# Reading a Helical Binder Against a VapC Toxin

One glutamate, next to last in the target's chain, is the only acidic residue the starting binder touches, and it shares the site with basic and greasy neighbors. Any side chain placed here has to suit that mixture. The target is a type II toxin-antitoxin system VapC family toxin from Nevskia, and the binder is a 68-residue minibinder. VapC toxins are typically RNA-cutting enzymes of the PIN-domain family.

Every structure and every effect on binding below is computed by scoring predicted interfaces; nothing has been measured.

Target sequence: MRLLLDSSVCIAVMRDRPKGSRRLAESWSRSDTAVSSIVLAELEVGARLSARPEQAREALDRLLENLSITPFDQAAAERYGSLRASLQAAGRLIGPLDMLIAAHALSLNLPLLTGNVREFERVPGLQVISLDEA

Starting binder sequence: SEAARQRKKAREMKKVLRGFRRLEKKKAEFEARVAAGEMTPQQIENQATAFEVKQKWLNAQKMEVEEM

Predicted complex (target, then binder):
């Protein structure tokens, strides 16, 4: 496992935005690319609340054919405790789910690919690869 | 209108080109860290995979804008 994806990347692929990104994602290996179970939880909510739930379910199922799901485990939880305490002391908390995802990536020592660079760049030690160059 | 479409296309291409420049900068920073002995072989491999994914993503964005 070499790379974690956050929800923003997954949503972009599910929507095929940019065009061709869905086909690009089909070339990903489950041994190389993964999502946190926290990310999966967000995607499951989104699929159920979608204006087109059948279409969203199909897109999610297709996405997961080429990704592994890594469980948010005890090591991730311990890293989350350290990360949250540090960010809170510095007055730099980020969104609660993003903080779990960041802690998970840190616990695995993996880079995180995201379209939400502003949040994740605030996390010390996290290697962030941005899709959004705003 | 055609003028509005061309202005939007130009703005989107500018974003994509900025993305390519930022990727090259990050690659140079990565290469410097490798040369300084700051990364394990596994970290180097992971980062190379991330850059490859980013590169292909930018290529897809560029193609989408070119077809606008």
């Amino acid at each position: 496992m070499r790379l974690l994806l956050d929800s923003s990347v997954c949503i972009a692929v599910m929507r095929d935005r940019p065009k061709g990104s869905r086909r690009l994602a089909e070339s990903w290996s489950r041994s190389d690319t993964a999502v946190s179970s926290i990310v999966l939880a967000e995607l499951e909510v989104g699929a159920r609340l979608s204006a087109r739930p059948e279409q969203a379910r199909e897109a999610l199922d297709r996405l997961l054919e080429n990704l592994s799901i890594t469980p948010f485990d005890q090591a991730a939880a311990e890293r989350y405790g350290s990360l949250r305490a540090s960010l809170q002391a510095a007055g730099r908390l980020i969104g609660p789910l993003d903080m779990l995802i960041a802690a998970h990536a840190l616990s695995l020592n993996l880079p995180l690919l995201t379209g939400n660079v502003r949040e994740f760049e605030r996390v010390p030690g996290l290697q962030v690869i941005s899709l959004d160059e705003a | 209108s055609e003028a509005a479409r061309q202005r939007k296309k130009a703005r989107e291409m500018k974003k994509v080109l900025r993305g390519f420049r930022r990727l090259e900068k990050k690659k140079a920073e990565f290469e410097a860290r490798v040369a300084a002995g700051e990364m394990t072989p596994q970290q180097i491999e992971n980062q190379a995979t991330a850059f490859e994914v980013k590169q292909k993503w930018l290529n897809a964005q560029k193609m989408e804008v070119e077809e606008m």

The acidic residue is the target's Glu133. In the starting model, the binder's Arg22, on helix 1, and Lys54, on helix 2, both form salt bridges with it. Helix 2 supplies most of the remaining contacts, with Trp57 near its middle. Each candidate changes the reference, meaning the best design so far. Its changes and the old contacts come first, which leaves room for a guess.

## Helix 1 beside the target's Val128

The first candidate is Lys26→Ala. On helix 1 of the binder, the Lys26 side chain hydrogen-bonds to the backbone of the target's Val128.

Lys26→Ala, when placed in the reference, is predicted to shift binding favorably to the target, and it becomes part of the new reference. Ala26 makes no lasting contact. Elsewhere, the binder's Val53 now meets the target's Leu113, and Lys54 reaches Leu131. These added greasy contacts may outweigh the lost hydrogen bond.

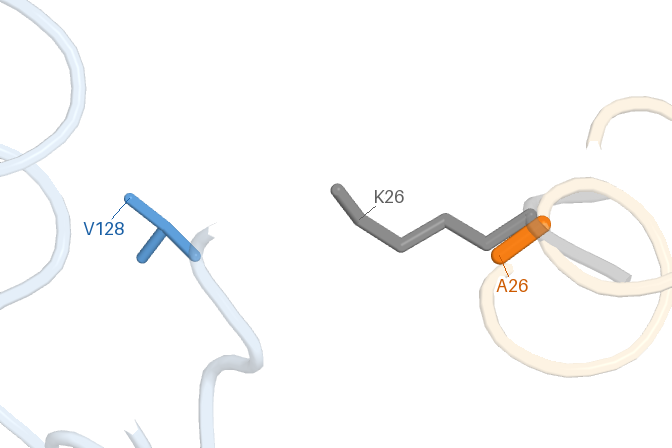
The Lys26→Ala change near the target's Val128, with the old side chain in gray, the new one in orange and the target residue in blue. Here and below, any dashes link polar atoms that lie close in one sampled model; a bond that most other predictions lack is treated as absent in the text.

## The target's Pro18–Gly20 loop and Leu24

The second candidate is Lys15→His/Lys56→Ile/Gln61→Phe. In the reference, the binder's Lys15 touches the target's Ala134, Lys56 lies against Leu24, and Gln61 rests on Pro18.

So, the Lys15→His/Lys56→Ile/Gln61→Phe variant versus the reference: the variant is predicted to bind much weaker, and the reference stands. The model does not settle on a trustworthy placement, so there are no new contacts to read. The three changes arrive together, and none can be singled out.

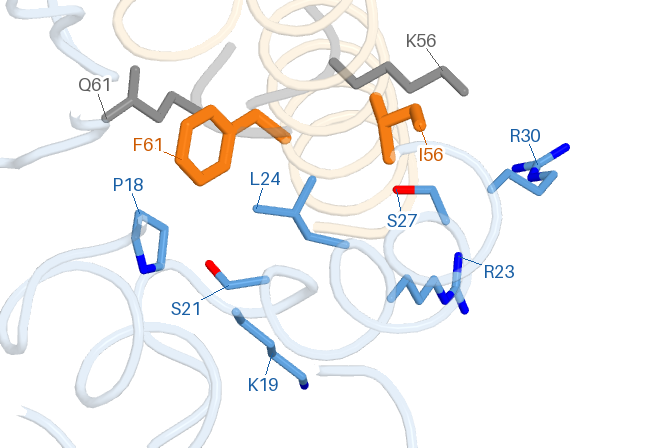
The Gln61→Phe and Lys56→Ile changes, with the target's Pro18, Lys19, Ser21, Arg23, Leu24, Ser27 and Arg30.

Asn46→Arg/Ala60→Leu/Glu64→Lys changes three sites on helix 2. The binder's Asn46 contacts the target's Arg2 and Pro111, Ala60 only grazes Pro18 and Lys19, and Glu64 contacts both of those residues while its side chain hydrogen-bonds to the backbone of Lys19.

The predicted outcome for Asn46→Arg/Ala60→Leu/Glu64→Lys is a binder likely far looser than the reference, which is kept. Again the model offers no reliable placement. Two changes bring positive charge toward the target's Arg2 and Lys19, so repulsion is a plausible contributor, but the shares cannot be separated.

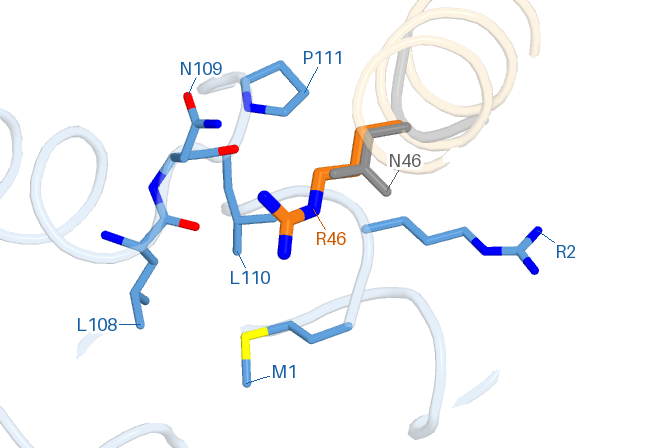
The Asn46→Arg change laid onto the earlier design's pose, with the target's Met1, Arg2, Leu108, Asn109, Leu110 and Pro111.

Ala60→Lys tests that position alone. Ala60 sits late in helix 2 of the binder, lightly touching the target's Pro18 and Lys19.

If the binder is given Ala60→Lys, it will likely bind the target much worse, and the reference does not change. No dependable pose emerges, so the new contacts are unknown. Like charge is the simplest suspect, since lysine is introduced beside the target's Lys19.

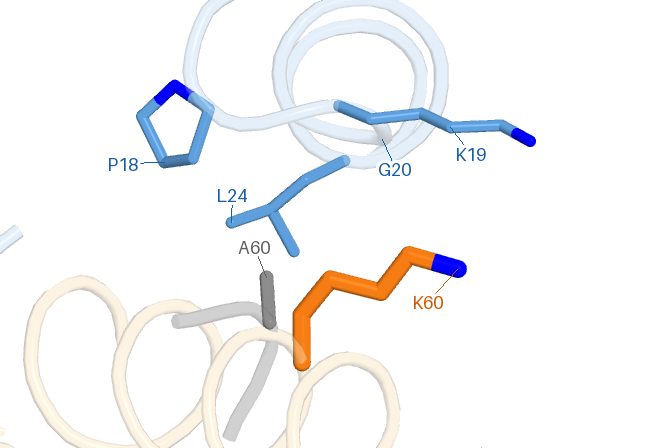
The Ala60→Lys change, with the target's Pro18, Lys19, Gly20 and Leu24.

## Around the binder's Trp57

Trp57→Leu replaces the largest side chain at the interface. The binder's Trp57 contacts the target's Ala12, Val13, Pro18, Ser21 and Leu131.

The way I see it, Trp57→Leu is a large predicted loss for binding, and tryptophan stays in the reference. Leu57 meets only the target's Leu24 and Leu131, and the binder sits differently. Its Asn46 side chain now hydrogen-bonds to the backbone of the target's Asn109, Gln47 hydrogen-bonds to Gln127, and Ala60 meets Arg23. In exchange, Asn46 leaves Arg2, Val53 leaves Trp28, and Lys54 leaves Ile129. Leucine is smaller and probably covers too little of the greasy surface.

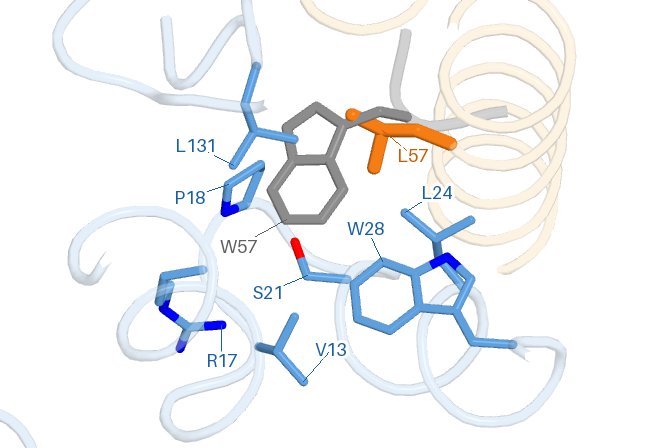
The Trp57→Leu change, with the target's Val13, Arg17, Pro18, Ser21, Leu24, Trp28 and Leu131.

## The end of helix 2 beside the target's Arg23

Ala60→Ile/Met63→Glu/Val65→Thr changes the last stretch of helix 2. The binder's Ala60 has its slight contact with the target's Pro18 and Lys19, while Met63 and Val65 have no lasting contact.

Following Ala60→Ile/Met63→Glu/Val65→Thr, predicted binding to the target is enhanced, and all three changes enter the reference. Ile60 now meets the target's Gly20, Arg23 and Leu24, Glu63 forms a salt bridge with Arg23, and Thr65 still touches nothing. The binder also resettles: Asn46 hydrogen-bonds through its side chain to the backbone of Asn109, Gln47 to Gln127, and Glu52 pairs with Arg2. Contacts from Glu45 and Asn46 to Arg2, and from Val53 to Trp28, disappear. The added greasy contact and opposite charges probably help, though the changes were never tried apart here.

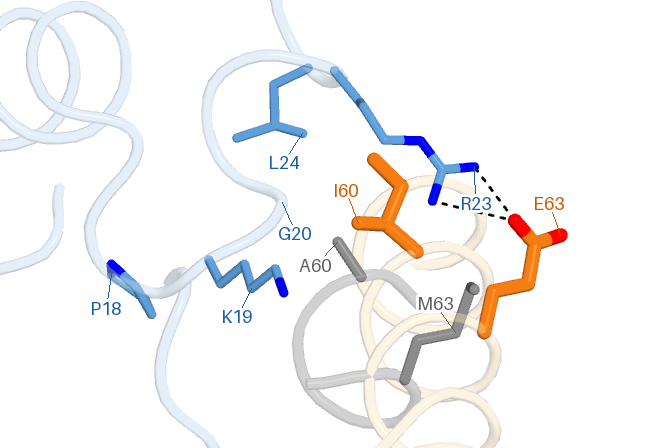
The Ala60→Ile and Met63→Glu changes, with the target's Pro18, Lys19, Gly20, Arg23 and Leu24.

## Positions without direct target contact

Glu12→Asp/Glu29→Lys/Ala48→Ser changes two residues on helix 1 and one on helix 2. None has a lasting contact with the target.

Glu12→Asp/Glu29→Lys/Ala48→Ser, when placed in the reference, is predicted to leave binding to the target where it was, so none of the three is carried forward. The new side chains touch nothing either, which is consistent with so small an effect.

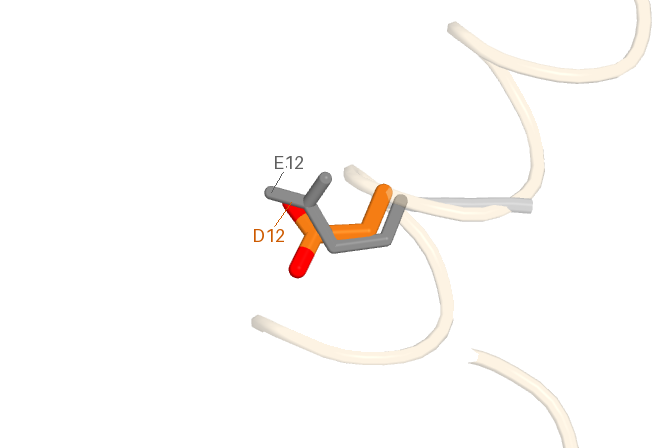
The Glu12→Asp change, where no target residue is close enough to be drawn.

Glu12→Asp/Phe51→Asn brings back the aspartate with a different partner. The binder's Phe51 met the target's Ile129 in the starting model, but in the current reference neither it nor Glu12 makes a lasting contact.

So, the Glu12→Asp/Phe51→Asn variant versus the reference: the variant is predicted to bind tighter, and both changes join the reference. Neither new residue touches the target. Elsewhere, the binder's Arg22 side chain hydrogen-bonds to the backbone of the target's Ala134, Lys54 forms a salt bridge with Glu133, and Lys56 meets Ser27. Why these distant changes would bring such gains is not explained by the contacts.

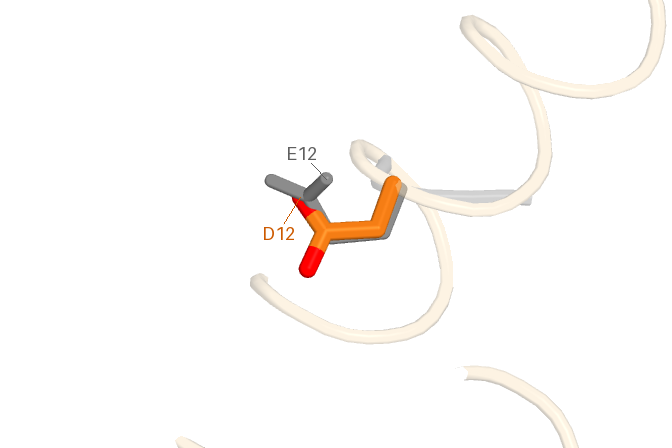
The Glu12→Asp change in this pairing, where no target residue is close enough to be drawn.

## The target's Asn109–Pro111 loop and Arg2

Asn46→Phe puts an aromatic ring on the first part of helix 2. The binder's Asn46 side chain hydrogen-bonds to the backbone of the target's Asn109 and also touches Pro111.

The predicted outcome for Asn46→Phe is a binder likely on par with the reference, which keeps its asparagine. Phe46 covers the target's Pro111, Gln127, Val128 and Ile129, and Trp57 gains Gly20. Lost are Arg22's bond to the backbone of Ala134, Gln42's contact with Asn109 and Gln47's bond to Gln127. Greasy contact gained and polar contact lost may roughly cancel.

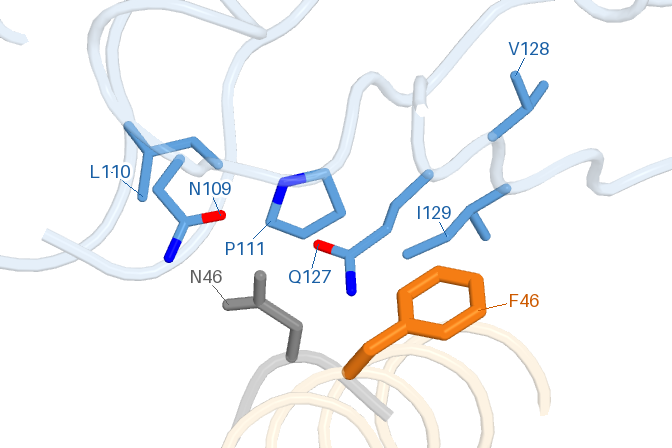
The Asn46→Phe change, with the target's Asn109, Leu110, Pro111, Gln127, Val128 and Ile129.

Asp12→Glu/Ala48→Lys/Ile60→Ala restores two earlier residues and adds a lysine. The binder's Asp12 and Ala48 are free of the target, whereas Ile60 contacts Gly20, Arg23 and Leu24.

If the binder is given Asp12→Glu/Ala48→Lys/Ile60→Ala, it will likely bind the target worse, and the reference is retained. Ala60 falls back to a light touch on Pro18 and Lys19, while Glu12 and Lys48 contact nothing. The pose moves: Glu45 pairs with the target's Arg2 and Asn46 touches it, but Arg22's bond to Ala134 and the contacts of Gln42 and Asn46 with Asn109 vanish. The smaller alanine may contribute, but it is not isolated.

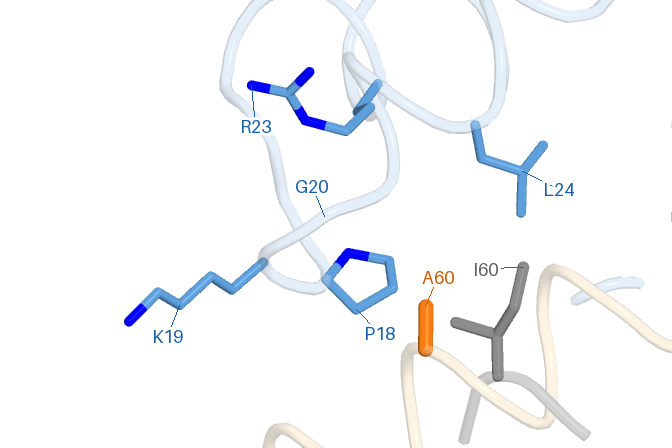
The Ile60→Ala change, with the target's Pro18, Lys19, Gly20, Arg23 and Leu24.

Gln42→Leu/Glu45→Trp alters the start of helix 2. The binder's Gln42 contacts the target's Asn109, and Glu45 comes only marginally near Arg2.

The way I see it, Gln42→Leu/Glu45→Trp is a large predicted loss for binding, and neither change is kept. The model gives no placement worth interpreting. Both changes replace polar side chains with greasy ones beside polar target residues, a possible mismatch that cannot be assigned to either.

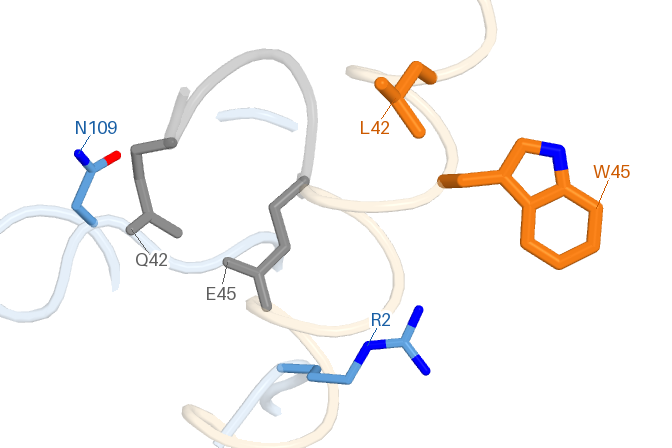
The Glu45→Trp and Gln42→Leu changes laid onto the earlier design's pose, with the target's Arg2 and Asn109.

## Charge pairs along helix 2

Thr49→Ile/Lys54→Ala/Glu64→Met removes three polar side chains. The binder's Thr49 touches and hydrogen-bonds to the target's Arg2. Lys54 contacts Ile129 and pairs with Glu133, and Glu64 touches Lys19 and Gly20 while pairing with Arg23.

Following Thr49→Ile/Lys54→Ala/Glu64→Met, predicted binding to the target is strongly reduced, and the reference remains. Ile49 touches Arg2 and Pro111, Ala54 touches nothing, and Met64 keeps Lys19 and Gly20 but not the salt bridge. Gln42 gains a side-chain bond to the backbone of Asn109, and Trp57 gains Gly20. Arg22 and Asn46 lose their backbone partners, Ala134 and Asn109, and Val53 loses Leu113. The loss of two salt bridges is a likely factor, though the three changes remain entangled.

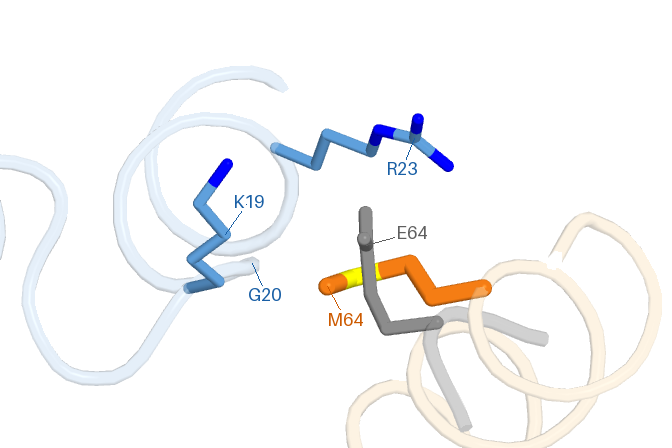
The Glu64→Met change, with the target's Lys19, Gly20 and Arg23.

Gln42→Asn keeps the same chemical group on a shorter side chain. The binder's Gln42 contacts the target's Asn109.

Gln42→Asn, when placed in the reference, is predicted to shift binding unfavorably, and glutamine stays. Asn42 has no lasting contact. Arg22 also loses its bond to the backbone of the target's Ala134, Val53 loses Ile129, and Glu64 loses Gly20. The shorter side chain may simply not reach, although the contacts lost elsewhere could matter as much.

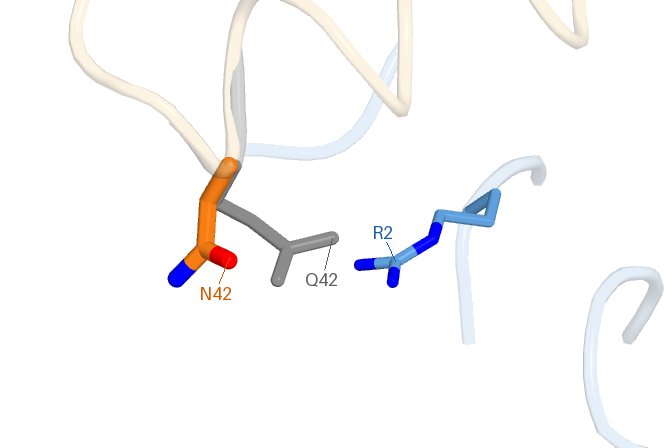
The Gln42→Asn change, with the old binder laid onto the new pose and the target's Arg2 shown.

Glu52→Met/Ile60→Arg/Glu64→Asp touches both ends of the helix 2 contact surface. The binder's Glu52 pairs with the target's Arg2, Ile60 meets Gly20, Arg23 and Leu24, and Glu64 touches Lys19 and Gly20 while pairing with Arg23.

So, the Glu52→Met/Ile60→Arg/Glu64→Asp variant versus the reference: the variant is predicted to bind much weaker, and the reference is unchanged. No credible pose is available. Losing a negative charge near Arg2 and adding a positive one near Arg23 would both be expected to hurt, but their shares are unknown.

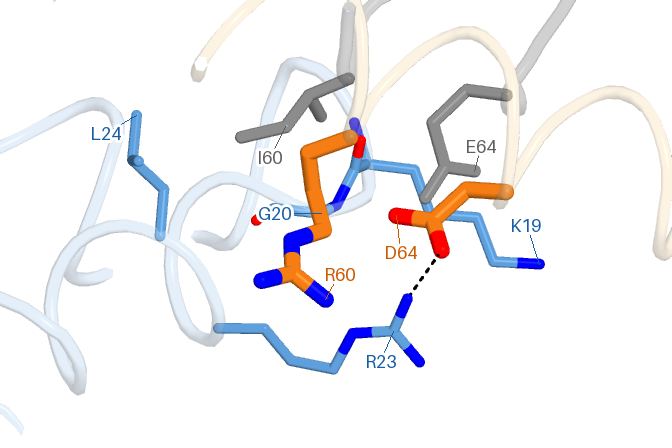
The Ile60→Arg and Glu64→Asp changes, with the target's Lys19, Gly20, Arg23 and Leu24.

## From the target's Glu133 to Asn109 and Leu131

Arg22→Glu reverses a charge on helix 1. The binder's Arg22 side chain hydrogen-bonds to the backbone of the target's Ala134.

The predicted outcome for Arg22→Glu is a binder likely on par with the reference, which keeps its arginine. Glu22 loses that bond and lies near the target's Glu133, a like charge. A penalty would be the natural guess; the contacts do not explain its absence.

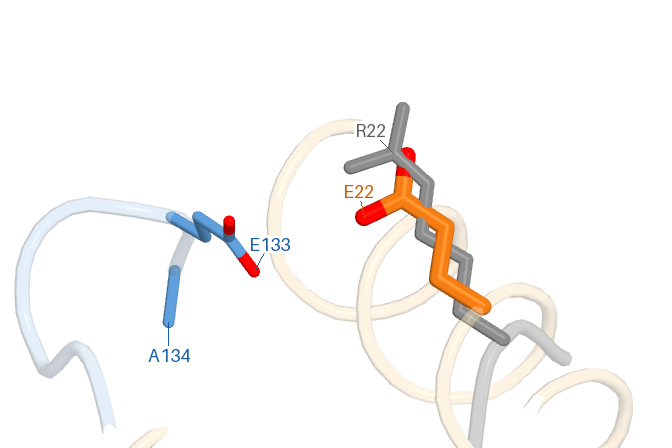
The Arg22→Glu change, with the target's Glu133 and Ala134.

Gln42→Thr returns to the position facing the target's Asn109, which the binder's Gln42 contacts.

If the binder is given Gln42→Thr, it will likely bind the target no differently, and the change is not adopted. Thr42 makes only marginal contact with Asn109, and Arg22 loses its bond to the backbone of Ala134. Neither loss appears costly here, so the weaker prediction for asparagine cannot rest on the contact with Asn109 alone.

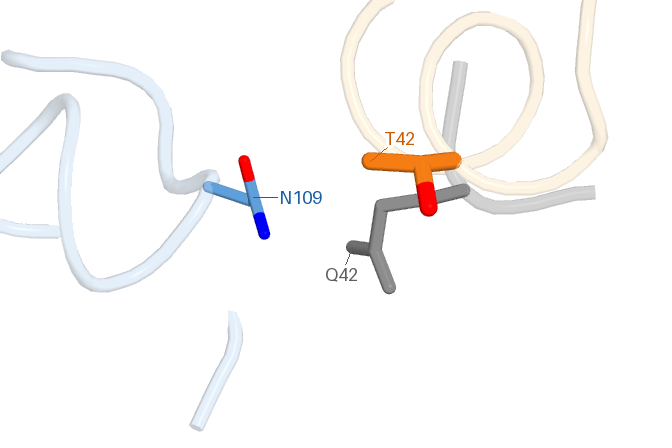
The Gln42→Thr change, with the target's Asn109.

Ile60→Gln swaps a greasy side chain for a polar, uncharged one. The binder's Ile60 contacts the target's Gly20, Arg23 and Leu24.

The way I see it, Ile60→Gln is a large predicted loss for binding, and isoleucine stays. Gln60 keeps only Arg23, and Lys56 loses Ser27. A polar side chain is probably a poor replacement for greasy contact beside Leu24.

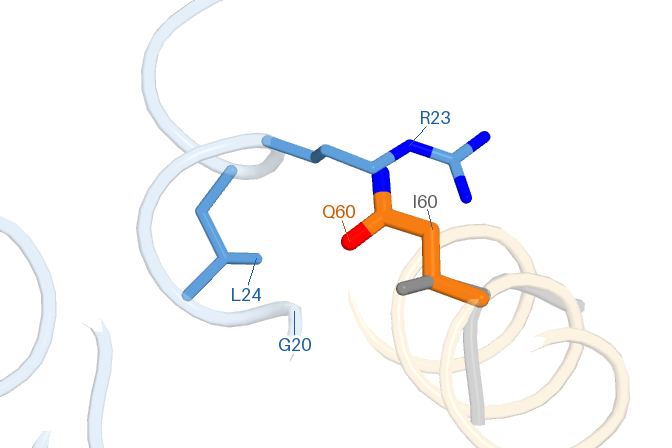
The Ile60→Gln change, with the target's Gly20, Arg23 and Leu24.

Ala50→Gln enlarges a small residue on helix 2. The binder's Ala50 lies against the target's Ile129.

Following Ala50→Gln, predicted binding to the target is unaltered, and alanine remains. Gln50 keeps Ile129 and hydrogen-bonds to Gln127, while Thr49 gains Leu3 and Trp57 gains Gly20. Against that, Gln47 loses its own bond to Gln127, Arg22 loses Ala134, and Val53 loses Ile129. The gains and losses may offset one another.

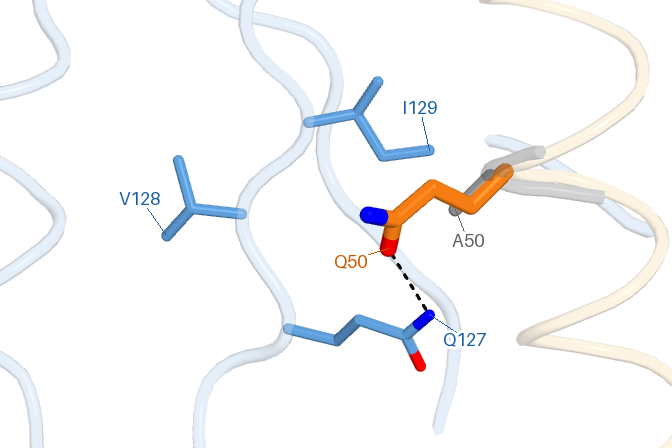
The Ala50→Gln change, with the target's Gln127, Val128 and Ile129.

Trp57→Leu appears again, now in the improved reference. Here the binder's Trp57 contacts the target's Pro18, Ser21, Leu24 and Leu131, and its side chain hydrogen-bonds to the backbone of Leu131.

Trp57→Leu, when placed in the reference, is predicted to shift binding unfavorably, and tryptophan is kept. Leu57 retains only Leu24 and Leu131. Gln42 gains a side-chain bond to the backbone of Asn109, and Glu64 pairs with Lys19, but Arg22 loses Ala134, Val53 loses Ile129, and Lys54 loses its salt bridge with Glu133. The smaller side chain again probably gives up too much contact.

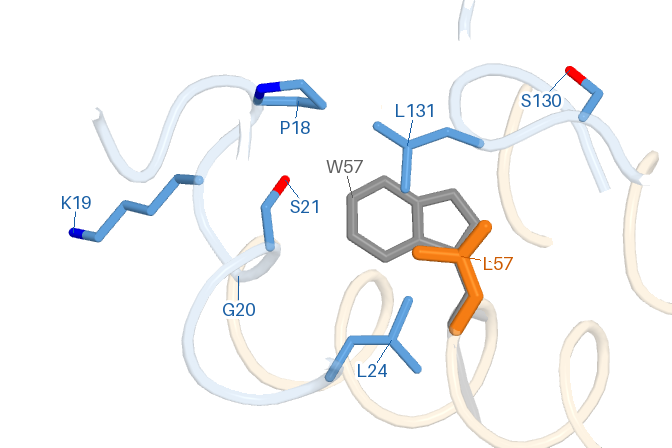
The Trp57→Leu change in the later reference, with the target's Pro18, Lys19, Gly20, Ser21, Leu24, Ser130 and Leu131.

## The assembled interface

The overall best design is the reference carrying Lys26→Ala, Ala60→Ile, Met63→Glu, Val65→Thr, Glu12→Asp and Phe51→Asn. It is predicted to bind far better than the starting design, with a confidently modelled interface.

Final binder sequence: SEAARQRKKARDMKKVLRGFRRLEKAKAEFEARVAAGEMTPQQIENQATANEVKQKWLNIQKEETEEM

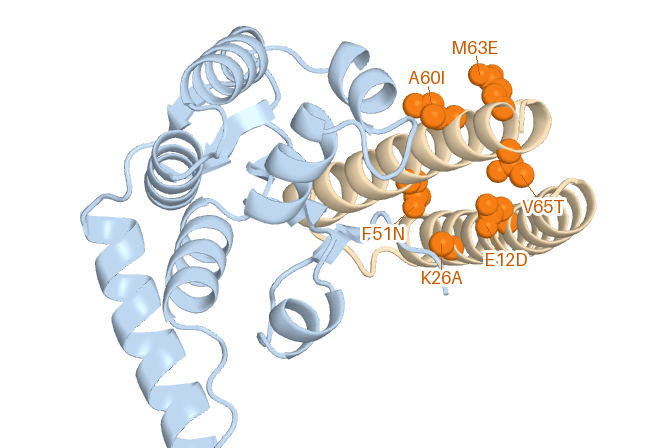
The whole final complex, with the target in pale blue, the binder in pale orange, and the side chains that differ from the start as orange spheres.

## What this target wants from a binder

The predictions favor a large aromatic residue at binder position 57, against the target's Pro18, Ser21, Leu24 and Leu131. Leucine is predicted to be worse in both settings tried. At position 60 they favor isoleucine, beside Gly20, Arg23 and Leu24. Lysine and glutamine each fail there alone; leucine, arginine and the return to alanine appear only in losing combinations, so their own effects are less certain.

Around those greasy contacts, charges should be complementary. Acids at 52, 63 and 64 face the target's Arg2, Arg23 and Lys19, and Lys54 faces Glu133. Keeping these pairs is sensible, but no single change tests any of them. Position 22 is a warning against relying on charge alone, since glutamate there is predicted to do as well as arginine.

Some positions are more forgiving. Asparagine and phenylalanine are predicted to be equivalent at 46, as are alanine and glutamine at 50. At 42, glutamine and threonine come out level while asparagine is worse, so no simple rule about size or polarity holds. Lys26 is better replaced by alanine despite its hydrogen bond. The paired changes at 12 and 51 help without touching the target, for reasons the model leaves open.

What to avoid, then, is shrinking Trp57, placing a polar or positively charged side chain at 60, and stripping several charged residues from helix 2 at once.